Interface mutations in a minibinder designed against MsrB

The target was the peptide methionine sulfoxide reductase MsrB.

Target sequence: MSNKVIKSDEEWRQELTPEQYEVTRRGGTERAFTGPYVNEKGEGSYKCVGCGTELFSSGTKFDSGTGWPSFTEPANLEHVELRPDDTYGMRRTEVVCKTCNAHLGHVFDDGPRDQGGTRYCINGCALDFEPSSQG

Starting minibinder sequence: NRYREYRKAAKRFVKMIKKYLRKKKDISPKKRKILEKMIEFFEEEKPPFNANEEGERIEKLLQ

Co-folded model of the target and the binder:
Amino acid sequence: MSNKVIKSDEEWRQELTPEQYEVTRRGGTERAFTGPYVNEKGEGSYKCVGCGTELFSSGTKFDSGTGWPSFTEPANLEHVELRPDDTYGMRRTEVVCKTCNAHLGHVFDDGPRDQGGTRYCINGCALDFEPSSQG
Amino acid sequence: NRYREYRKAAKRFVKMIKKYLRKKKDISPKKRKILEKMIEFFEEEKPPFNANEEGERIEKLLQ
Repeated sequence: MSNKVIKSDEEWRQELTPEQYEVTRRGGTERAFTGPYVNEKGEGSYKCVGCGTELFSSGTKFDSGTGWPSFTEPANLEHVELRPDDTYGMRRTEVVCKTCNAHLGHVFDDGPRDQGGTRYCINGCALDFEPSSQG
Repeated sequence: NRYREYRKAAKRFVKMIKKYLRKKKDISPKKRKILEKMIEFFEEEKPPFNANEEGERIEKLLQ
């Protein structure tokens, strides 16, 4: 990876809100229905809040009813990394920004069958939504 | 609403695990620790999970 973003923990604390830091740097999860973009329906790009890398597109966003922004696939598979996550005795698959190593959320196989069956369940505060220009 | 379904599933899983821990006398320390962490996860409304996948996994663990 030639385009990594590496910052000290103190630099991240200064650049991120406490919630963004807790989620992206400490692996936390925002409470359901409390974060941004759960109901966002506009066209645009969802970028990593830490480094600005494009992670998801409005075109794959769907209403999962779970209380977190949900996507059927990333905008670019080379911008995310999937890692095993055994915390709490669970077996989940963590989604991480490949550029800055931010924790984003988890991916599951209970997504819409007609769109590939995959659900990327992402913390909204880990994302920065850039609406498409009006033309 | 799917969020309510997840909460209902979490409560059911906790009941199943607690019942197993009370009745089963010969649980390895490692397995007991895993099950106790799962209880913590489901009781504290921790991050999302796949209810069907976890239900199947829990059933296997409790056999």

All structures and outcomes described here were computational predictions, and no binding was measured.

1. The starting sequence served as the first working design, in which P48I+F49D altered two loop residues. Binder Pro48 rested against target Trp68, Phe108 and Cys121, while binder Phe49 only grazed the surface. The pair was predicted to destabilize the complex severely and was discarded. The variant could not be placed reliably on the target, so neither mutation could be singled out.

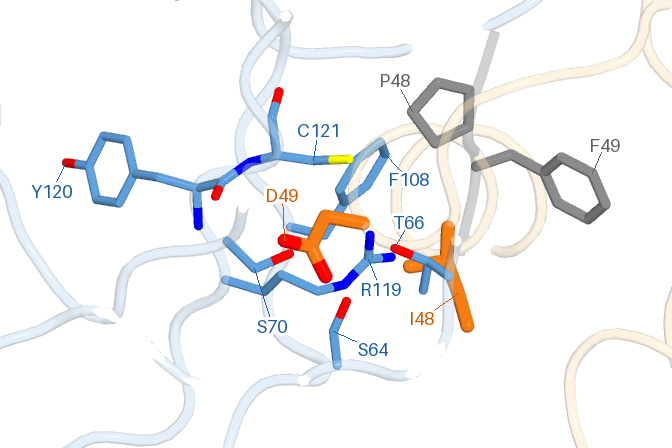
P48I+F49D overlaid on the earlier pose near target Phe108, Arg119 and Cys121, with old side chains gray, new ones orange and target residues blue. In every panel, a dashed line is a polar contact in that particular model; only those that persist from model to model count as bonds in the text.

2. Y3D+N50H replaced binder Tyr3, which lay against target Ala32, Phe33 and Thr66, and binder Asn50, which hydrogen-bonded to target Asp109. Reduced affinity was expected, and the working design was kept. No dependable binding geometry emerged, although a short, charged aspartate would plausibly cover the Ala32 and Phe33 patch less well than an aromatic ring.

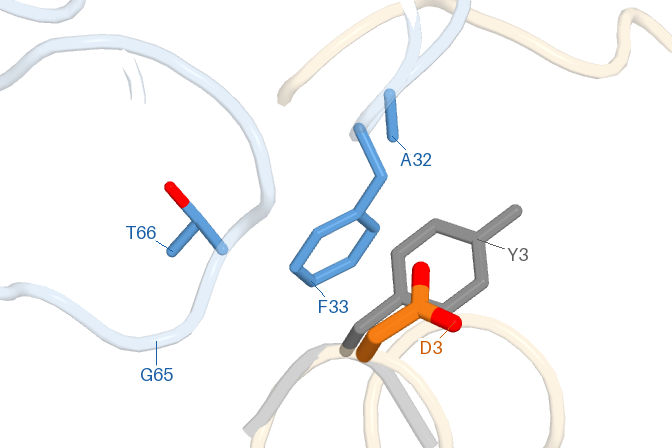
Y3D beside target Ala32, Phe33, Gly65 and Thr66.

3. In helix 2, M38V+F41I changed binder Met38, which shared a backbone hydrogen bond with target Tyr88, and binder Phe41, which contacted target Tyr88, Met90 and Arg92. Strong destabilization was predicted, and both mutations were dropped. The binder's position became uncertain. Both replacements were beta-branched, and their shorter reach or poorer fit to a helix may have contributed.

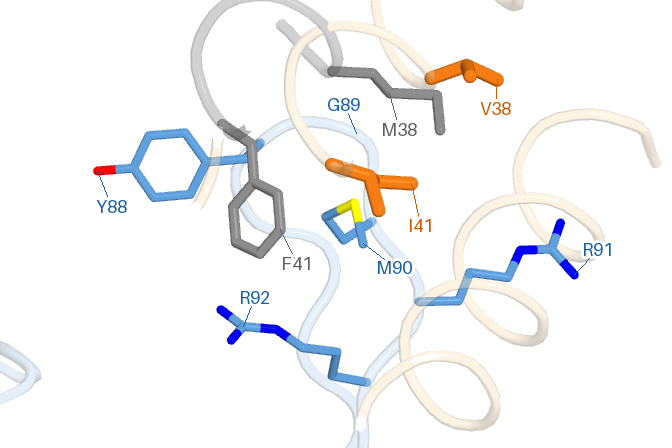
M38V+F41I overlaid on the earlier pose near target Tyr88, Met90 and Arg92.

4. K37G+E53Q removed the binder's Lys37 side chain, which leaned on target Tyr88, and neutralized Glu53 in helix 3, close to target Asp109. This step was expected to enhance affinity, and the variant became the working design. Both new residues made only marginal contact, but binder Ile34 now reached target Gly89, and target Met90 gained a contact with binder Met38 while losing one with binder Arg57. Relief of charge repulsion or a resettling of helix 2 could have explained the gain.

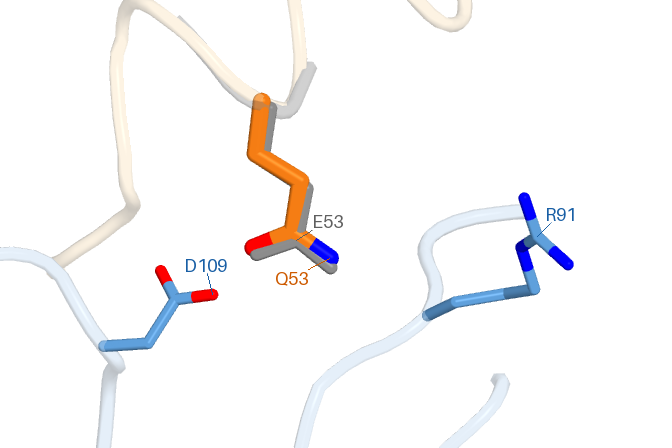
E53Q beside target Arg91 and Asp109.

5. R2Y+F49H exchanged binder Arg2 in helix 1, salt-bridged to target Asp110, and binder Phe49, whose backbone now hydrogen-bonded to target Arg119. The combination was expected to reduce affinity sharply and was not retained. No trustworthy arrangement was obtained, leaving loss of the salt bridge and disturbance of the binder's loop as possible causes.

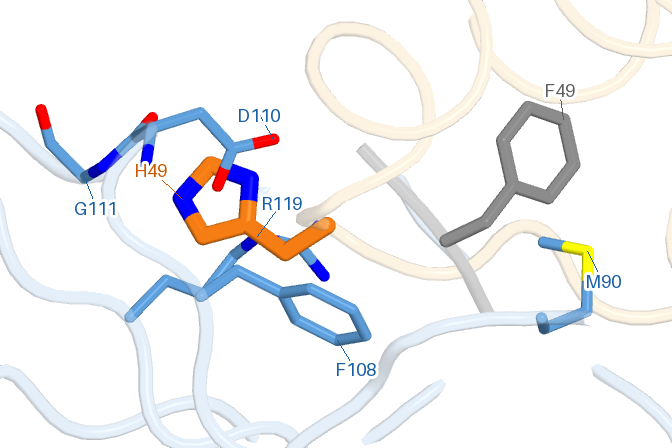
F49H overlaid on the earlier pose near target Met90, Phe108 and Arg119.

6. The single mutation P47G replaced a binder loop proline that only brushed target Trp68 and Arg92. It was predicted to stabilize the complex greatly and was carried forward. Gly47 also made little contact, and binder Arg2 lost its packing against target Thr66 and its hydrogen bond to the target Asp110 backbone. The contacts therefore did not explain the gain; glycine may have allowed a loop conformation that the proline ring had excluded.

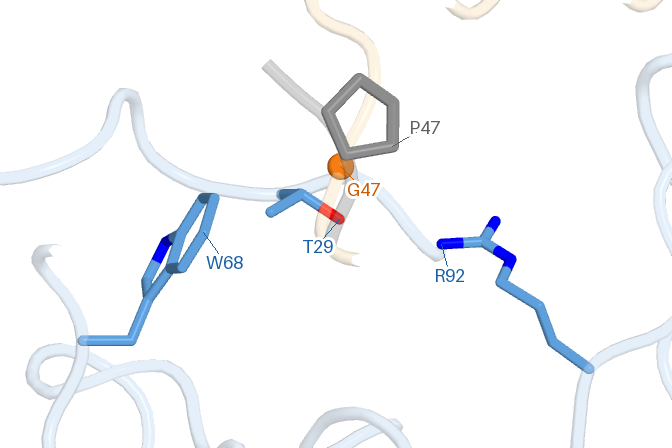
P47G beside target Thr29, Trp68 and Arg92.

7. F41I+N50K altered binder Phe41, seated against target Tyr88, Met90 and Arg92, and binder Asn50, which touched target Phe108 and Asp110 and bonded to Asp109. With a large reduction in affinity expected, the variant was set aside. Its contacts could not be assigned with confidence. F41I was shared with step 3, suggesting a need for the aromatic ring, although it was never tested alone.

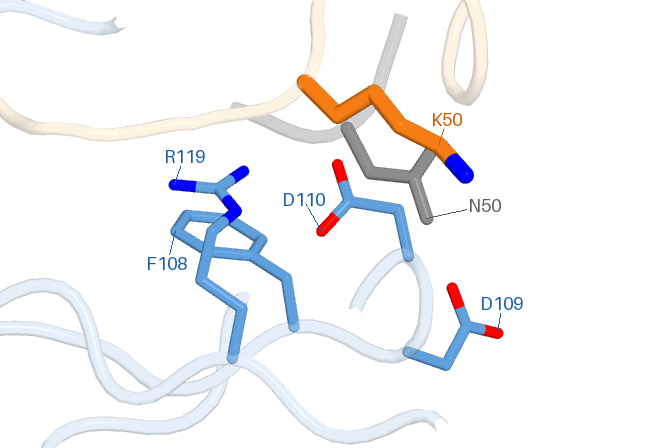
N50K beside target Phe108, Asp109, Asp110 and Arg119.

8. I34Y+F49W enlarged binder Ile34, which rested on target Gly89, and binder Phe49, bonded through its backbone to target Arg119. The mutations were predicted to destabilize the complex markedly and were rejected. Tyr34 nevertheless added a hydrogen bond to the Gly89 backbone, and Trp49 reached target Met90. These contacts did not account for the loss, which perhaps reflected strain from the larger rings.

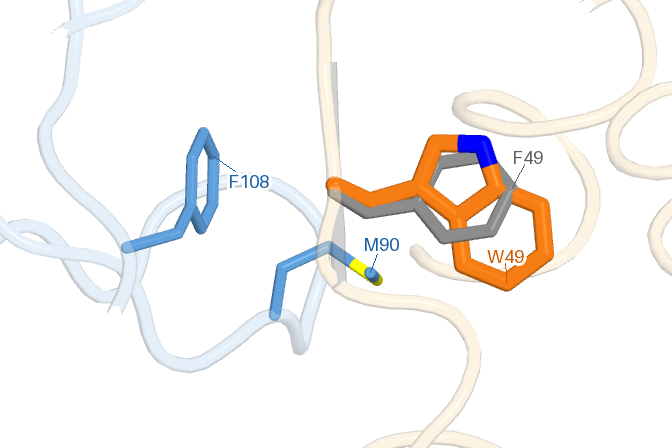
F49W beside target Met90 and Phe108.

9. P48I alone replaced the binder proline that sat against target Trp68, Phe108 and Cys121 and formed a backbone hydrogen bond with target Arg92. Affinity was expected to be greatly reduced, so proline stayed. Ile48 preserved those contacts and also reached target Thr29, while binder Tyr3 gained contact with target Thr66. Hydrophobicity was apparently insufficient, and the branched side chain may have been too bulky for this site.

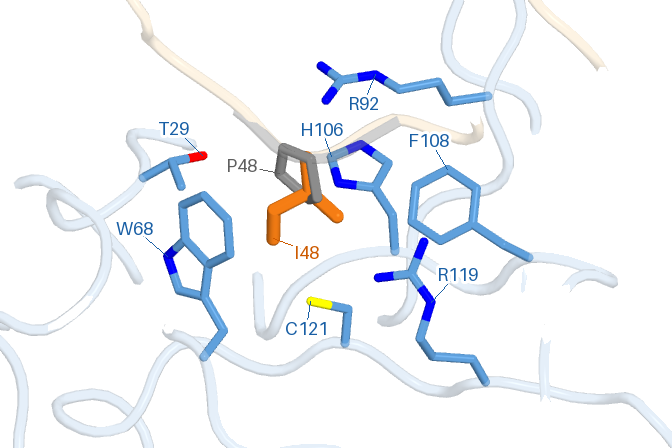
P48I among target Thr29, Trp68, Phe108 and Cys121.

10. In helix 3, E54T shortened binder Glu54, which lay against target Met90. Predicted stability was essentially unchanged, and the working design stood. Thr54 scarcely reached Met90, implying that this particular contact contributed little.

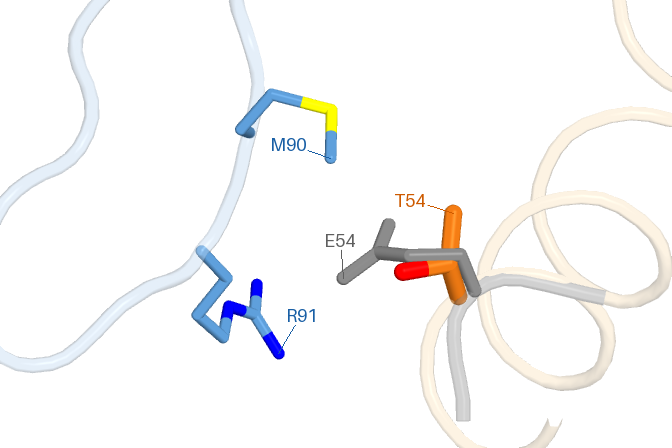
E54T beside target Met90 and Arg91.

11. G47E+E54L changed binder Gly47, which skimmed target Thr29, Trp68 and Arg92, together with binder Glu54, next to target Met90. The prediction was a strongly destabilized complex, and neither mutation was kept. Glu47 hydrogen-bonded to Thr29 and formed a salt bridge with Arg92, Leu54 still touched Met90, and binder Glu44 bonded to target Tyr88. However, binder Phe42 and Lys46 lost contact with target Met90 and Tyr88, respectively. Given step 6, losing the flexible glycine was a likely cause, although an effect of leucine could not be excluded.

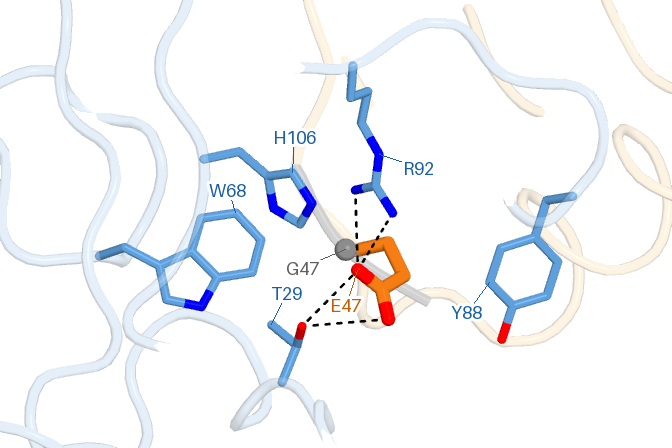
G47E beside target Thr29, Trp68, Tyr88 and Arg92.

12. R2Q+P48I replaced binder Arg2, the charged partner of target Asp110, and binder Pro48, lodged against target Trp68, Phe108 and Cys121. This pairing was expected to reduce affinity substantially and went no further. Gln2 contacted target Gly65 but formed no salt bridge. Ile48 kept the proline's contacts, yet binder Phe49 and Asn50 lost their hydrogen bonds to target Arg119 and Asp109. In light of step 9, P48I alone could have sufficed for the loss.

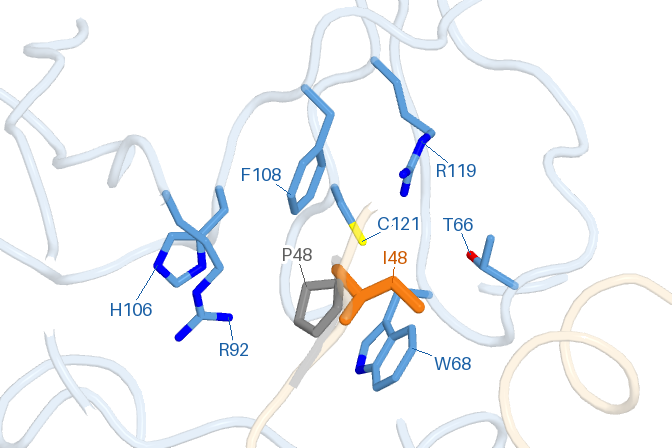
P48I among target Trp68, Phe108, Arg119 and Cys121.

13. R2N+R57K exchanged two binder arginines: Arg2, paired with target Asp110, and Arg57, which hydrogen-bonded to the backbone of target Gly89 and lay along target Arg91. Destabilization was predicted, and both arginines were retained. Asn2 hardly met the target, while Lys57 lost the bond and the packing but remained near the positive Arg91. The reach of arginine probably mattered at one or both positions.

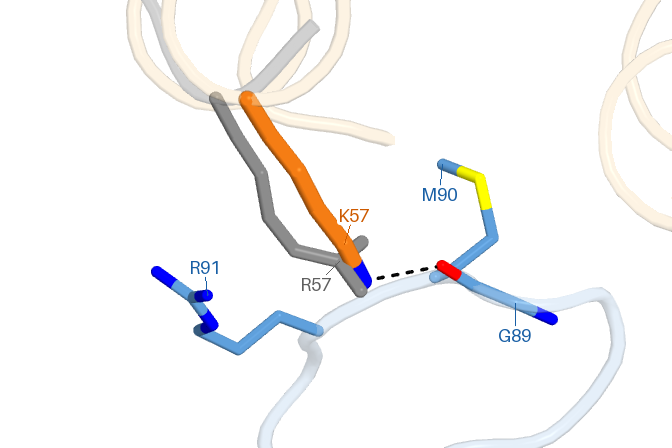
R57K beside target Gly89, Met90 and Arg91.

14. Y6M+E54D altered binder Tyr6 in helix 1, which touched target Thr66 and hydrogen-bonded to Asp110 and Arg119, and binder Glu54, against target Met90. Together they were predicted to stabilize the complex, giving a new working design. Met6 kept the Thr66 contact without the hydrogen bonds, Asp54 stayed on Met90, and binder Arg2 regained Thr66. A flexible methionine may have let helix 1 settle more favorably, but the two effects were not separated.

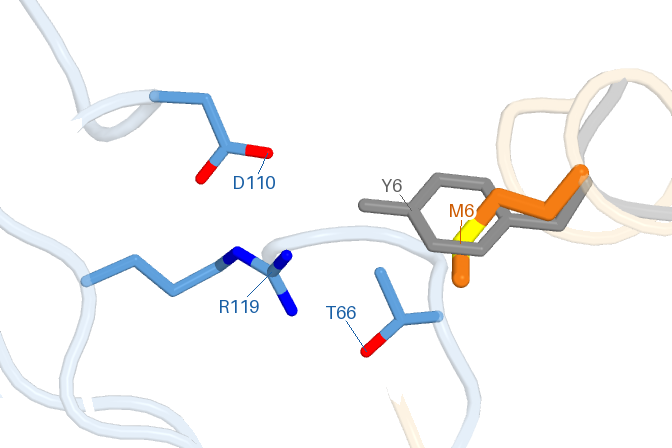
Y6M beside target Thr66, Asp110 and Arg119.

15. I34Y+F49W was applied to this working design, in which binder Ile34 still met target Gly89 and the binder's Phe49 backbone still bonded to target Arg119. A steep reduction in expected affinity ruled it out. Both interactions survived, but binder Met6 lost target Thr66. The agreement with step 8 suggested that at least one position tolerated extra bulk poorly.

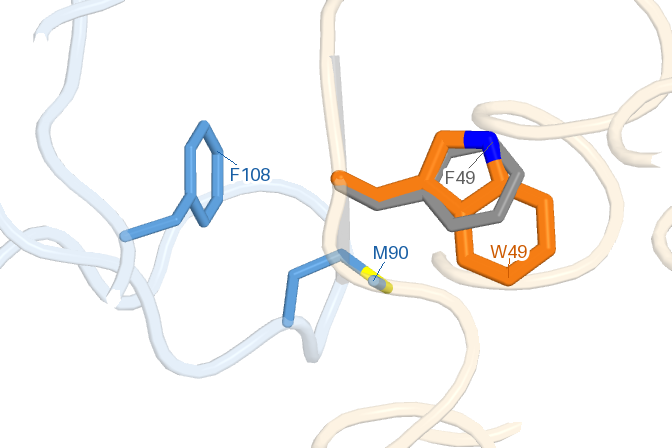
F49W near target Met90 and Phe108.

16. M6E+I34T put polar residues in place of binder Met6 and Ile34, which contacted target Thr66 and Gly89, respectively. Little change in affinity was expected, and the variant was not adopted. Glu6 retained only a glancing contact, whereas Thr34 still covered Gly89. Neither position appeared to require a strongly hydrophobic residue.

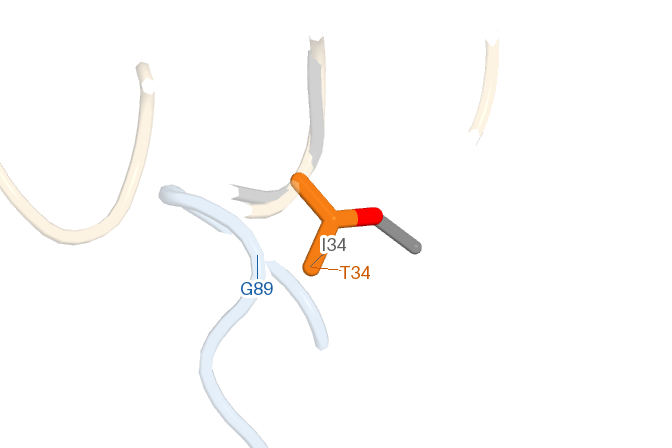
I34T beside target Gly89.

17. E45N neutralized binder Glu45, a loop residue in faint contact with target Arg31. The complex was predicted to be about as stable as before, and glutamate remained. Asn45 made no persistent contact, consistent with a peripheral position whose charge mattered little.

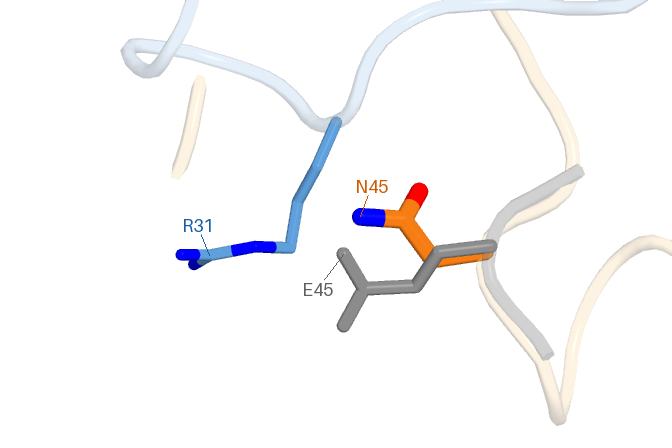
E45N beside target Arg31.

18. R2L+R57F placed hydrophobic residues at binder Arg2, salt-bridged to target Asp110, and binder Arg57, bonded to target Gly89. The step was expected to reduce affinity and was not carried forward. Leu2 touched target Thr66 and Phe57 touched target Arg91, but both polar interactions disappeared. As in step 13, at least one arginine seemed worth keeping despite the nearby positive charges of target Arg119 and Arg91.

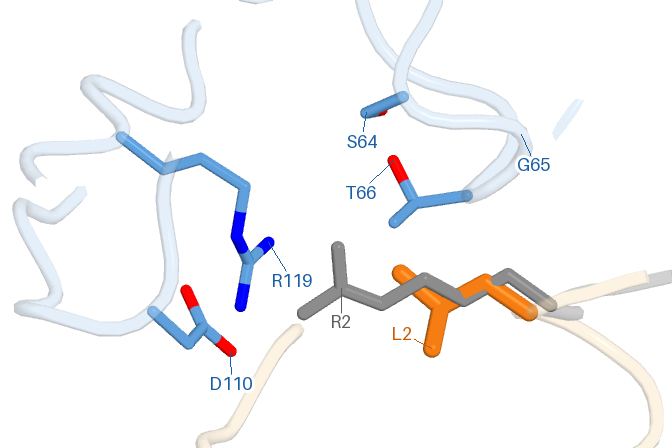
R2L beside target Gly65, Thr66, Asp110 and Arg119.

19. E45Y+P48S changed binder Glu45, at the fringe of target Arg31, and binder Pro48, against target Trp68, Phe108 and Cys121. No appreciable change in stability was predicted, so the working design was kept. Tyr45 reached Trp68, while Ser48 gave up Cys121 but hydrogen-bonded to target Arg119, and binder Asn50 lost contact with Phe108. The small serine may have fitted where isoleucine did not, or tyrosine may have compensated for it.

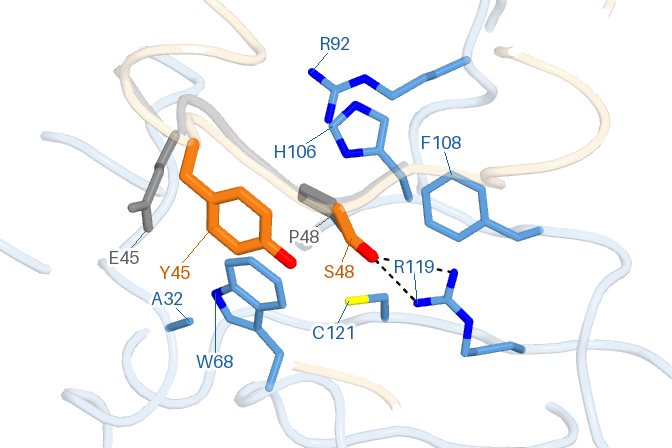
E45Y+P48S among target Trp68, Phe108, Arg119 and Cys121.

The highest-ranked design was that of step 14. It carried Y6M+K37G+P47G+E53Q+E54D, which together were predicted to stabilize the complex greatly relative to the start, and its interface was modelled with confidence.

Final minibinder sequence: NRYREMRKAAKRFVKMIKKYLRKKKDISPKKRKILEGMIEFFEEEKGPFNANQDGERIEKLLQ

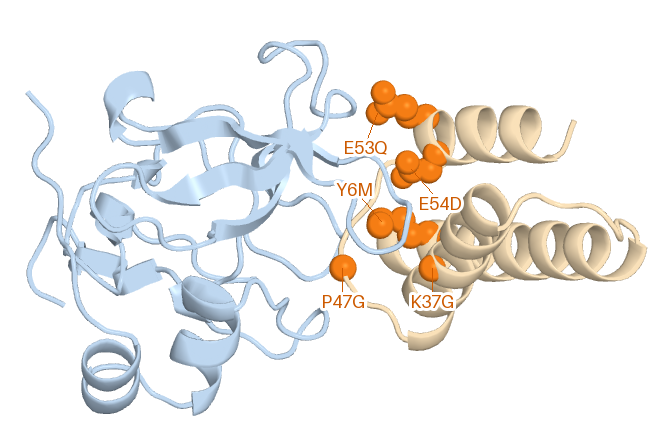
The whole final complex, with the target pale blue, the binder pale orange and side chains differing from the start shown as orange spheres.

Overall, the predictions favored a binder loop with glycine at position 47 and a compact residue, such as proline, at 48 against target Trp68, Phe108 and Cys121. These preferences had the clearest support, because single mutations tested them. Paired mutations supported keeping binder Phe49 and Asn50, which bonded to target Arg119 and Asp109, respectively.

Along the binder's helices, also on paired evidence, the predictions favored aromatic Tyr3 against target Ala32 and Phe33, and the large hydrophobic Met38 and Phe41 against the target stretch from Tyr88 to Arg92. They also favored arginines at binder positions 2 and 57, reaching target Asp110 and Gly89. Binder Gly37 with a neutral Gln53, and Met6 with Asp54, were preferred as pairs, although positions 6, 45 and 54 tolerated some variation. The changes to avoid were isoleucine at 48, loss of glycine at 47, beta-branched residues at 38 and 41, and combined enlargement of 34 and 49. Several such variants gained contacts yet lost predicted affinity, suggesting that loop shape and side-chain fit mattered more than additional contacts.